Designing a nanobody against a DUF4878 domain-containing protein

The target is a DUF4878 domain-containing protein from Actinomycetota, possibly a single domain of it: MRRKPTALALAVALAAAFAACGESDQEQAREVAQDYVEASNEGDFEAVCELYSQQFIEELGVGDCAAFVEENSSGAESELELVDVRAREDVATADIDIVSEGGGPIRVGLRMELNDADEWEIVSLQ

The starting nanobody, numbered sequentially like the target, is: QVQLQESGGGLVQAGGSLRLSCAASGSDLRKYAVGWYRQAPGKEREFVAGIRVLGGTNYADSVKGRFTISRDNAKNTVYLQMNSLKPEDTAVYYCAVQKPKGGGRLSWDPDDMDYWGQGTQVTVSS

In silico complex, binder last:
């Protein structure tokens, strides 16, 4: 059991009622997808890059991930809306609508996977 | 080394719809920005729509709200959904790809594209 030694952390550590040691995989994957959408819409492309797996960053083949995301993603010029997230075992998919002026929305997918630290990371766009 | 094959063109009445496909072989389209261009008889080839590596899109003013570009990386294919077609949309449609270089906004100038497809005819009758 991972507990902090401070007395103020004790209220959190009484967490057997916490839904079995934290949020469900579904909720955790949704948080990553929501963080992606929010960071993209705010133009915080460093924050977007922090959500990518290291392997995905290496596959992009670039020295400056944030500059590449700014130049190549929808977030610089369109608003993103999270539609749905589905998690199964160690894989999750988020459906995201790209909303632009004058066009109908485009549905894109984020593929997310759990890493060895049980954290969800974005591994590809679909 | 990328080979591009367009399909889905044809004859359609004004107000109708067509969906063009650009299937790639020889490399992953995930690495490329992909553009659709068109050339009417006696005119220069012009940009229609583009999708960048991380999903950002651009549209020519003449097609905004009617045309939608999308990509299916699992099928190594990019699509152009063309709705509310007009006789002015009659042209040969080409897909083309370029590798983004980073730094600054991507240019859709035809001279900056690396590989071209063979084209597919779209004819819109009144």
């Amino acid at each position: 059991m991972r507990r902090k030694p401070t007395a103020l952390a004790l209220a959190v550590a009484l967490a057997a009622a916490f839904a079995a040691c934290g949020e469900s995989d579904q909720e955790q994957a949704r948080e990553v997808a929501q963080d992606y959408v929010e960071a993209s819409n705010e133009g915080d492309f460093e924050a977007v890059c922090e959500l990518y797996s290291q392997q995905f960053i290496e596959e992009l083949g670039v020295g400056d991930c944030a500059a590449f995301v700014e130049e190549n993603s929808s977030g610089a010029e369109s608003e993103l809306e999270l539609v749905d997230v589905r998690a199964r075992e160690d894989v999750a998919t988020a459906d995201i609508d790209i909303v632009s002026e004058g066009g109908g929305p485009i549905r894109v997918g984020l593929r997310m996977e759990l890493n060895d630290a049980d954290e969800w990371e974005i591994v590809s766009l679909q | 080394q990328v080979q591009l094959q367009e399909s889905g063109g044809g004859l359609v009445q004004a107000g109708g719809s067509l969906r063009l496909s650009c299937a790639a072989s020889g490399s992953d389209l995930r690495k490329y920005a992909v553009g659709w261009y068109r050339q009417a008889p006696g005119k220069e080839r012009e940009f229609v729509a583009g999708i960048r590596v991380l999903g950002g899109t651009n549209y020519a003013d003449s097609v905004k709200g009617r045309f939608t570009i999308s990509r299916d990386n699992a099928k190594n294919t990019v699509y152009l959904q063309m709705n509310s077609l007009k006789p002015e949309d009659t042209a040969v449609y080409y897909c083309a790809v370029q590798k983004p270089k980073g730094g600054g906004r991507l240019s859709w100038d035809p001279d900056d594209m690396d590989y071209w497809g063979q084209g597919t005819q779209v004819t819109v009758s009144s």

None of these binders has been made or tested, so all structures and binding effects are predictions.

The first candidate carries Tyr59Val in CDR2 and is predicted to perform worse against the target than the starting design. The binder's Tyr59 only grazes target Ile106, and valine only grazes target Gly102. Nearby, the binder's Gly55 loses its backbone hydrogen bond with target Asn72, so the tyrosine may help position the loop. The starting design remains the current lead.

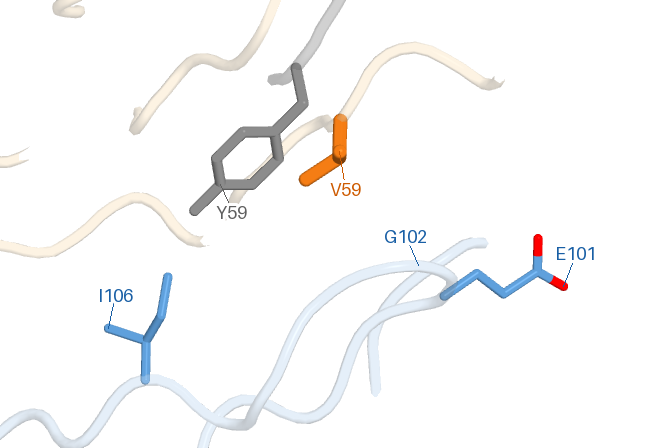
Tyr59Val near target Glu101, Gly102 and Ile106, with the old side chain gray, the new one orange and target residues blue. These views use one predicted model apiece and draw its polar contacts as dashes; only those that persist from model to model count as bonds in the text.

With Gly103Phe in CDR3, engagement with the target likely fades sharply. The binder's glycine sits at the edge of the interface, just brushing target Glu71, and the variant has no reliable predicted pose. A bulky ring may be hard to accommodate in this loop, though there are no new contacts to confirm that. The substitution is dropped.

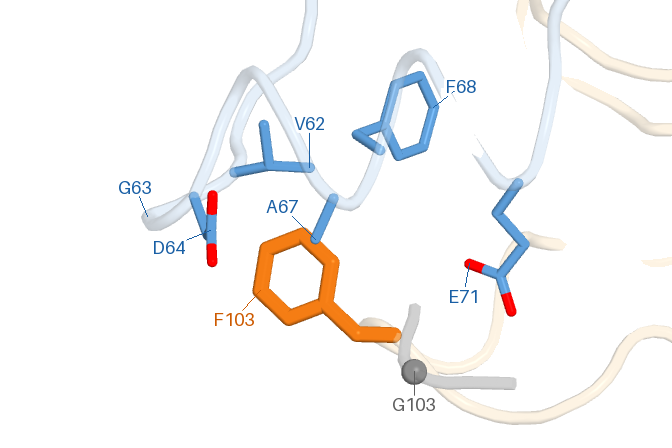
Gly103Phe laid onto the earlier design's pose, beside target Val62, Gly63, Asp64, Ala67, Phe68 and Glu71.

Following Gly102Ser, also in CDR3, the binder is predicted to bind more strongly. Neither glycine nor serine keeps a steady contact with the target, but the binder's Val53 and Gly104 gain backbone hydrogen bonds to target Asn72. Serine permits fewer backbone conformations than glycine, so it may help indirectly by settling the loop. This candidate becomes the current lead.

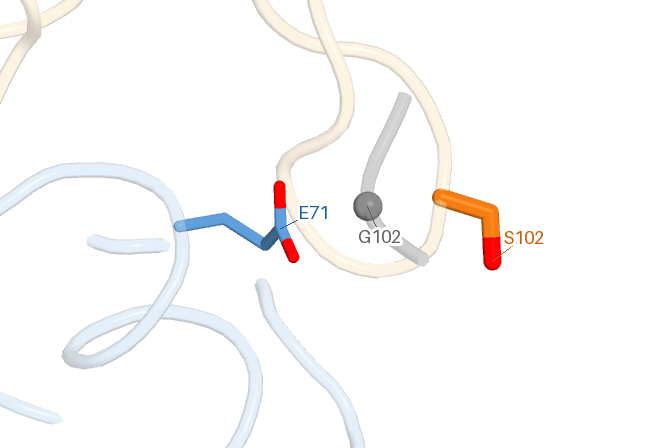
Gly102Ser with target Glu71.

The Leu54Phe form, altered in CDR2, is predicted to perform far worse than the current lead. The binder's Leu54 nestles against target Phe68, Val69, Asn72 and Ser73, and its backbone hydrogen-bonds with that of Asn72. With phenylalanine, no dependable pose emerges. Both side chains are hydrophobic, which suggests that size or shape is the difficulty. Leucine stays.

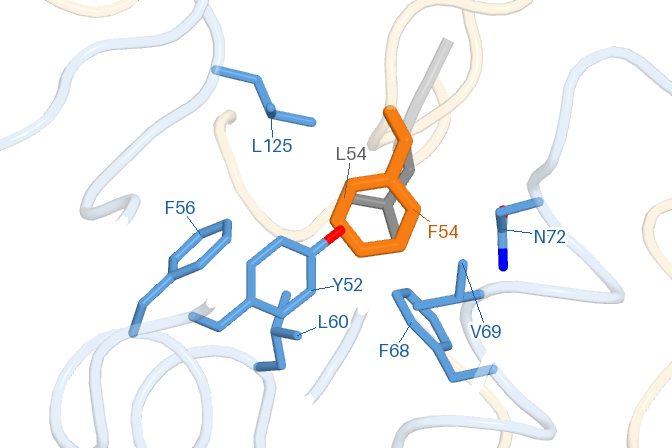
Leu54Phe among target Tyr52, Phe56, Leu60, Phe68, Val69, Asn72 and Leu125.

One position along, the Gly55Phe variant's engagement with the target likely intensifies greatly. Glycine offers only a backbone hydrogen bond with target Asn72, whereas the ring lies against Ile98, Val108 and Leu125 on the target's strands. The binder's Tyr59 and Thr68 also settle against target Gly103 and Gly104, respectively, although its Val53 loses the bond to Asn72. Covering this hydrophobic patch plausibly outweighs the lost bonding, and the candidate becomes the current lead.

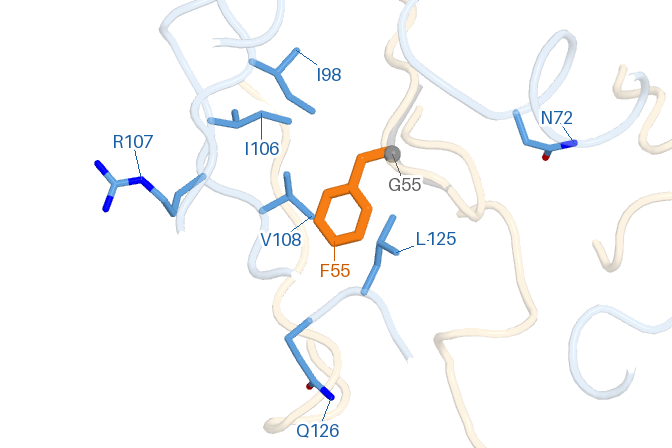
Gly55Phe with target Asn72, Ile98, Ile106, Arg107, Val108, Leu125 and Gln126.

Following Leu54Phe on this new background, the binder is expected to bind much more weakly. Leucine here touches target Leu125 as well as the helix around Phe68, while the variant again cannot be placed with confidence. The neighboring Phe55 does not make a ring at binder position 54 acceptable, and the current lead stands.

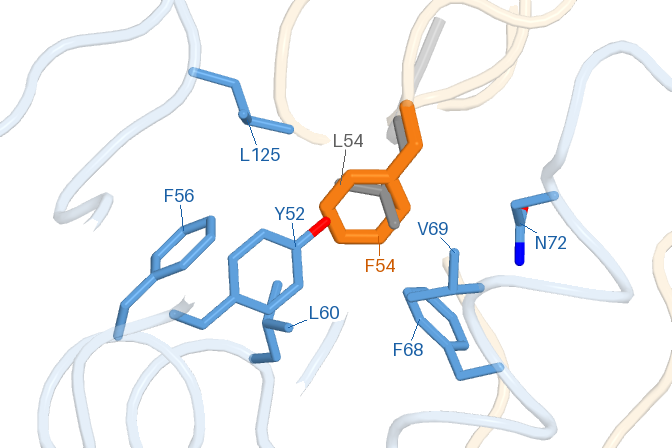
Leu54Phe surrounded by target Tyr52, Phe56, Leu60, Phe68, Val69, Asn72 and Leu125.

The Gly103Asn form is predicted to outperform the current lead. The binder's glycine has no steady contact in this design, and asparagine only skims target Ala67, Phe68 and Glu71. Its neighbors do more: the binder's Ser102 forms a backbone hydrogen bond with target Gly63, and its Arg105 rests against target Glu71, while its Tyr59 leaves target Gly103. A modest polar residue may shape CDR3 in a way that phenylalanine cannot. This candidate is the new current lead.

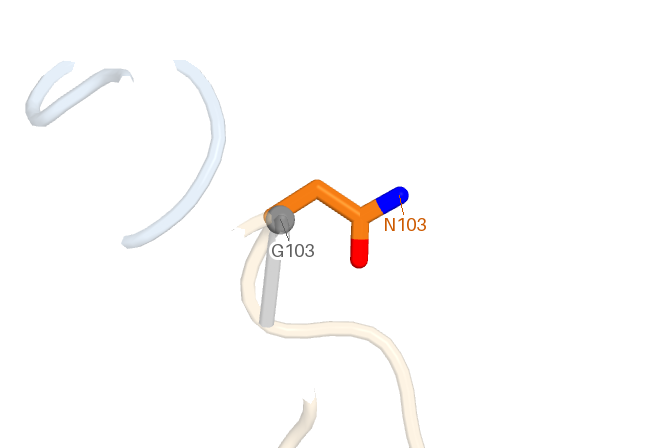
Gly103Asn, with no target residue close enough to be drawn.

When Leu54Phe is added to this design, engagement likely fades steeply. This time there is a pose to inspect. The ring keeps leucine's contacts and also reaches target Tyr52, Phe56, Leu60 and Leu125. However, the binder's Gly104 loses its hydrogen bond to target Asn72, its Arg105 leaves target Glu71, and its Ser70 leaves target Ile106. Making room for the ring may displace the rest of the binder, so wider contact at one residue need not mean a better interface. The substitution is dropped.

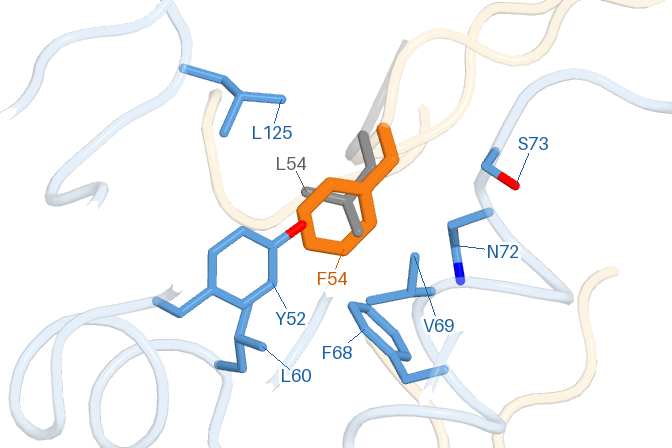
Leu54Phe with target Tyr52, Leu60, Phe68, Val69, Asn72, Ser73 and Leu125.

Following Leu54Phe/Gly104Ser, predicted binding is much weaker. The ring makes the same extended contacts, while serine gives up the backbone hydrogen bond from binder position 104 to target Asn72 and only brushes target Glu71. The binder's Leu106 gains a backbone bond to Glu71, but its Ser102 loses the one with target Gly63. Leu54Phe alone is already very costly, so serine's own effect is unclear. Neither substitution is kept.

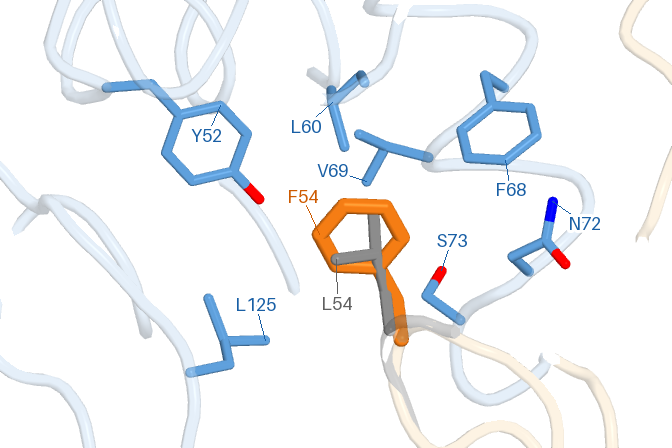
Leu54Phe, from the double substitution, with target Tyr52, Leu60, Phe68, Val69, Asn72, Ser73 and Leu125.

The Arg105Ser form, changed in CDR3, is predicted to perform on a par with the current lead. Arginine lies against target Glu71, serine hardly reaches it, and the binder's Phe55 gains a backbone hydrogen bond with target Asn72. A positive charge beside a glutamate looks attractive, yet it appears dispensable here, perhaps because water competes for such pairings. With no clear gain, arginine stays.

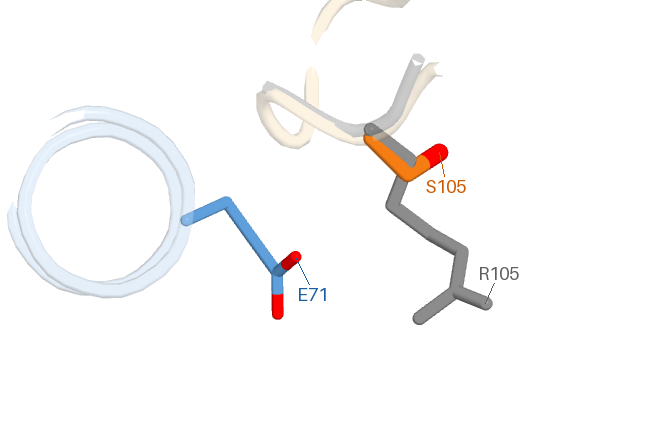
Arg105Ser beside target Glu71.

The Leu54Phe/Asp111Glu variant's engagement likely drops sharply. Neither acidic residue at binder position 111, in CDR3, makes steady contact with the target. The ring again reaches toward target Tyr52, Phe56 and Leu60, while CDR3 loses its backbone bonds to target Gly63 and Asn72 and its packing against Glu71. This resembles Leu54Phe alone, and the current lead is unchanged.

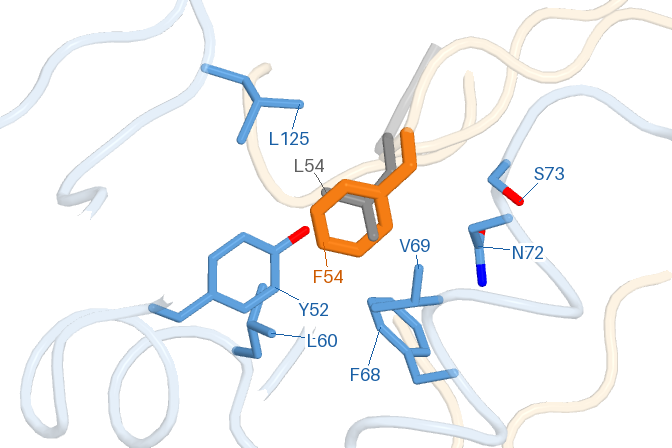
Leu54Phe, from the pairing with Asp111Glu, among target Tyr52, Leu60, Phe68, Val69, Asn72, Ser73 and Leu125.

Following Tyr59Thr, the binder is expected to bind far more weakly. The binder's tyrosine now rests on target Gly102, and with threonine no trustworthy pose is found. Glycine leaves the backbone exposed, offering a surface that suits a flat ring. Threonine, like valine earlier, is short and branched and probably cannot cover it. Tyrosine is retained.

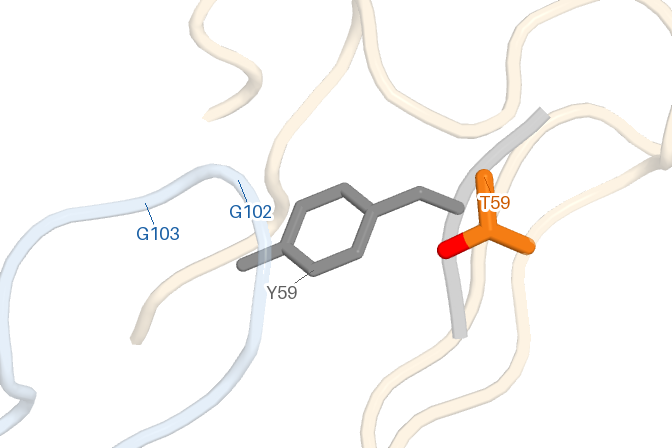
Tyr59Thr near target Gly102 and Gly103.

The Gly56Met form, altered in CDR2, is predicted to perform about as well as the current lead. Methionine preserves glycine's backbone hydrogen bond with target Asn72 and adds packing against target Glu71, Asn72 and Ser73. These partners are polar, so a greasy side chain may gain little by covering them. Glycine stays.

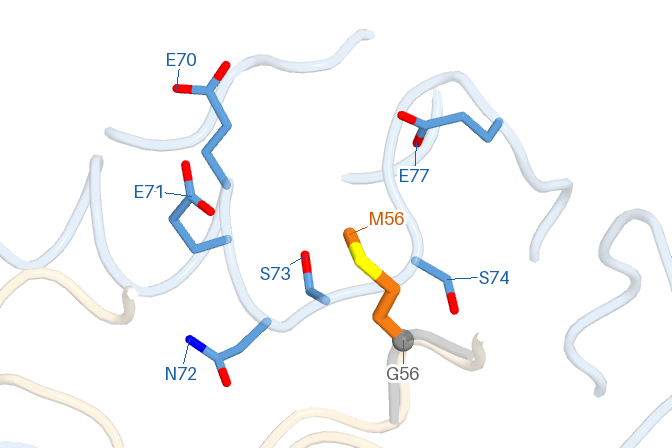
Gly56Met with target Glu70, Glu71, Asn72, Ser73, Ser74 and Glu77.

With Ser102Ile/Gly104His, engagement likely fades markedly. The binder's Ile102 leans on target Val62 in place of serine's backbone bond with target Gly63. Its His104 only grazes target Glu71, and the bond to Asn72 disappears. In the framework, the binder's Asn73 also loses contact with target Gln126. The missing backbone bonds may explain the decline, but the two substitutions cannot be judged separately. Both are dropped.

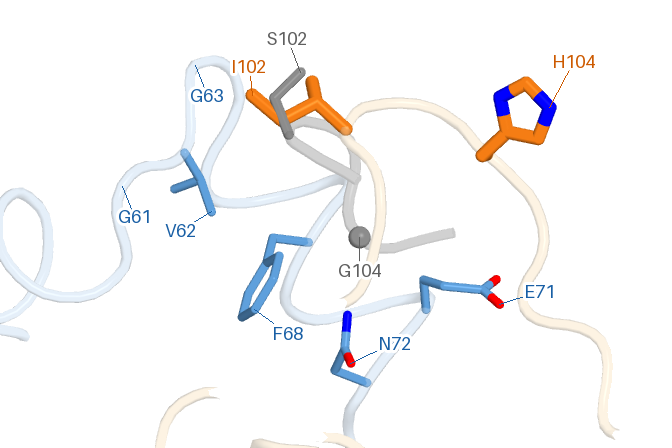
Ser102Ile/Gly104His with target Gly61, Val62, Gly63, Phe68, Glu71 and Asn72.

Following Gly104Tyr/Leu106Thr, the binder is predicted to bind more strongly. Unlike serine or histidine at that position, the binder's Tyr104 keeps the backbone hydrogen bond to target Asn72. It also lies across target Val62, Asp64, Ala67, Phe68 and Glu71 and hydrogen-bonds to the backbone of Gly63 and Asp64, although the binder's Ser102 loses its own bond with Gly63. A ring tipped with a hydroxyl suits this mixed surface. The binder's Thr106, like leucine before it, only brushes Asn72. The contacts point toward tyrosine, but neither substitution is tried alone. Both enter the current lead.

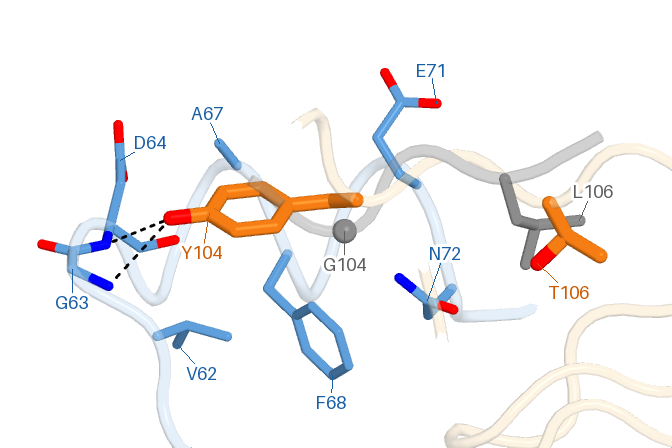
Gly104Tyr/Leu106Thr with target Val62, Gly63, Asp64, Ala67, Phe68, Glu71 and Asn72.

The Phe55Ala/Tyr59Trp form is predicted to perform worse than the current lead. Alanine gives up the ring's packing against target Val108, Leu125 and Gln126 and makes only a backbone bond with target Asn72, much as the original glycine does. Tryptophan covers target Gly102 and Gly103 just as tyrosine does. The uncovered hydrophobic patch is the likelier cause, though the pairing leaves this unproven. Neither substitution is kept.

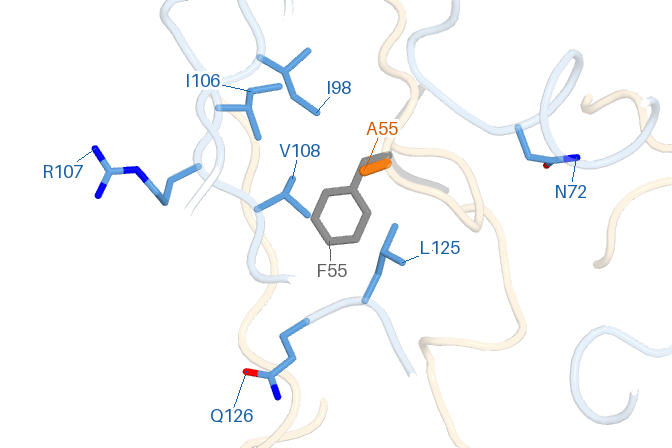
Phe55Ala with target Asn72, Ile98, Ile106, Arg107, Val108, Leu125 and Gln126.

With Ile51Phe in CDR2, engagement likely falls away steeply. The binder's isoleucine only just reaches target Ile106. Phenylalanine contacts target Ile98, Ile106 and Val108, but with the binder in a different pose. This position usually points into the nanobody's own core, so a larger residue may disturb the established fit. Isoleucine stays.

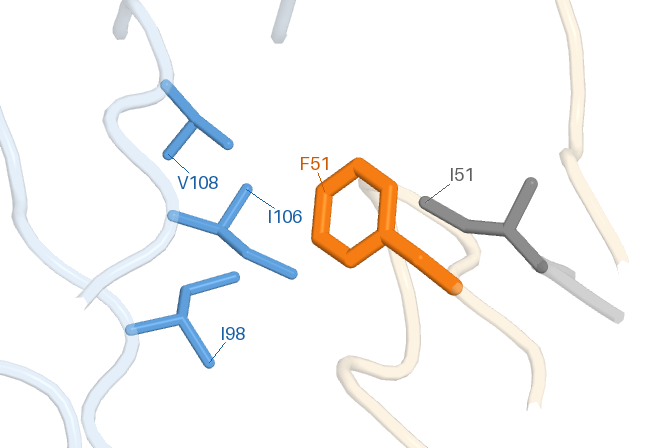
Ile51Phe with target Ile98, Ile106 and Val108.

The best design overall carries Gly55Phe/Gly102Ser/Gly103Asn/Gly104Tyr/Leu106Thr. It is predicted to bind far better than the starting design, with a confidently modelled interface. Its sequence is: QVQLQESGGGLVQAGGSLRLSCAASGSDLRKYAVGWYRQAPGKEREFVAGIRVLFGTNYADSVKGRFTISRDNAKNTVYLQMNSLKPEDTAVYYCAVQKPKSNYRTSWDPDDMDYWGQGTQVTVSS

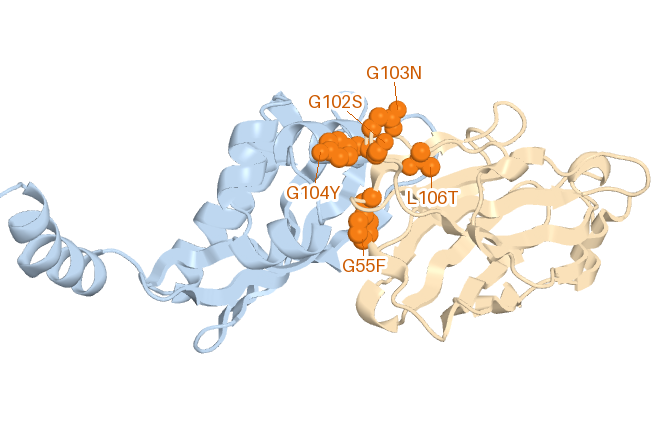
The whole final complex, with the target pale blue, the binder pale orange and side chains that differ from the start shown as orange spheres.

Against this target, the predictions favor a binder anchored by CDR2. Binder position 54 wants leucine against target Phe68, Val69 and Leu125, and position 55 wants a large hydrophobic ring over target Val108 and Leu125. The backbones at binder positions 54 and 56 hydrogen-bond with target Asn72. An aromatic residue at binder position 59 covers target Gly102 and Gly103, while framework residues Gly65, Thr68, Ser70 and Asn73 add contacts along the target's loop and strands.

In CDR3, the predictions favor small polar residues at positions 102 and 103, and tyrosine at 104, seen together with Thr106, reaching from target Val62 to Asn72. Binder positions 56 and 105 appear tolerant, even though Arg105 forms a salt bridge with target Glu71 in the final model. The choices to avoid are phenylalanine at binder positions 51, 54 and 103, short branched residues at 59, and probably a small residue at 55 or any change that trades CDR3's backbone hydrogen bonds for extra packing.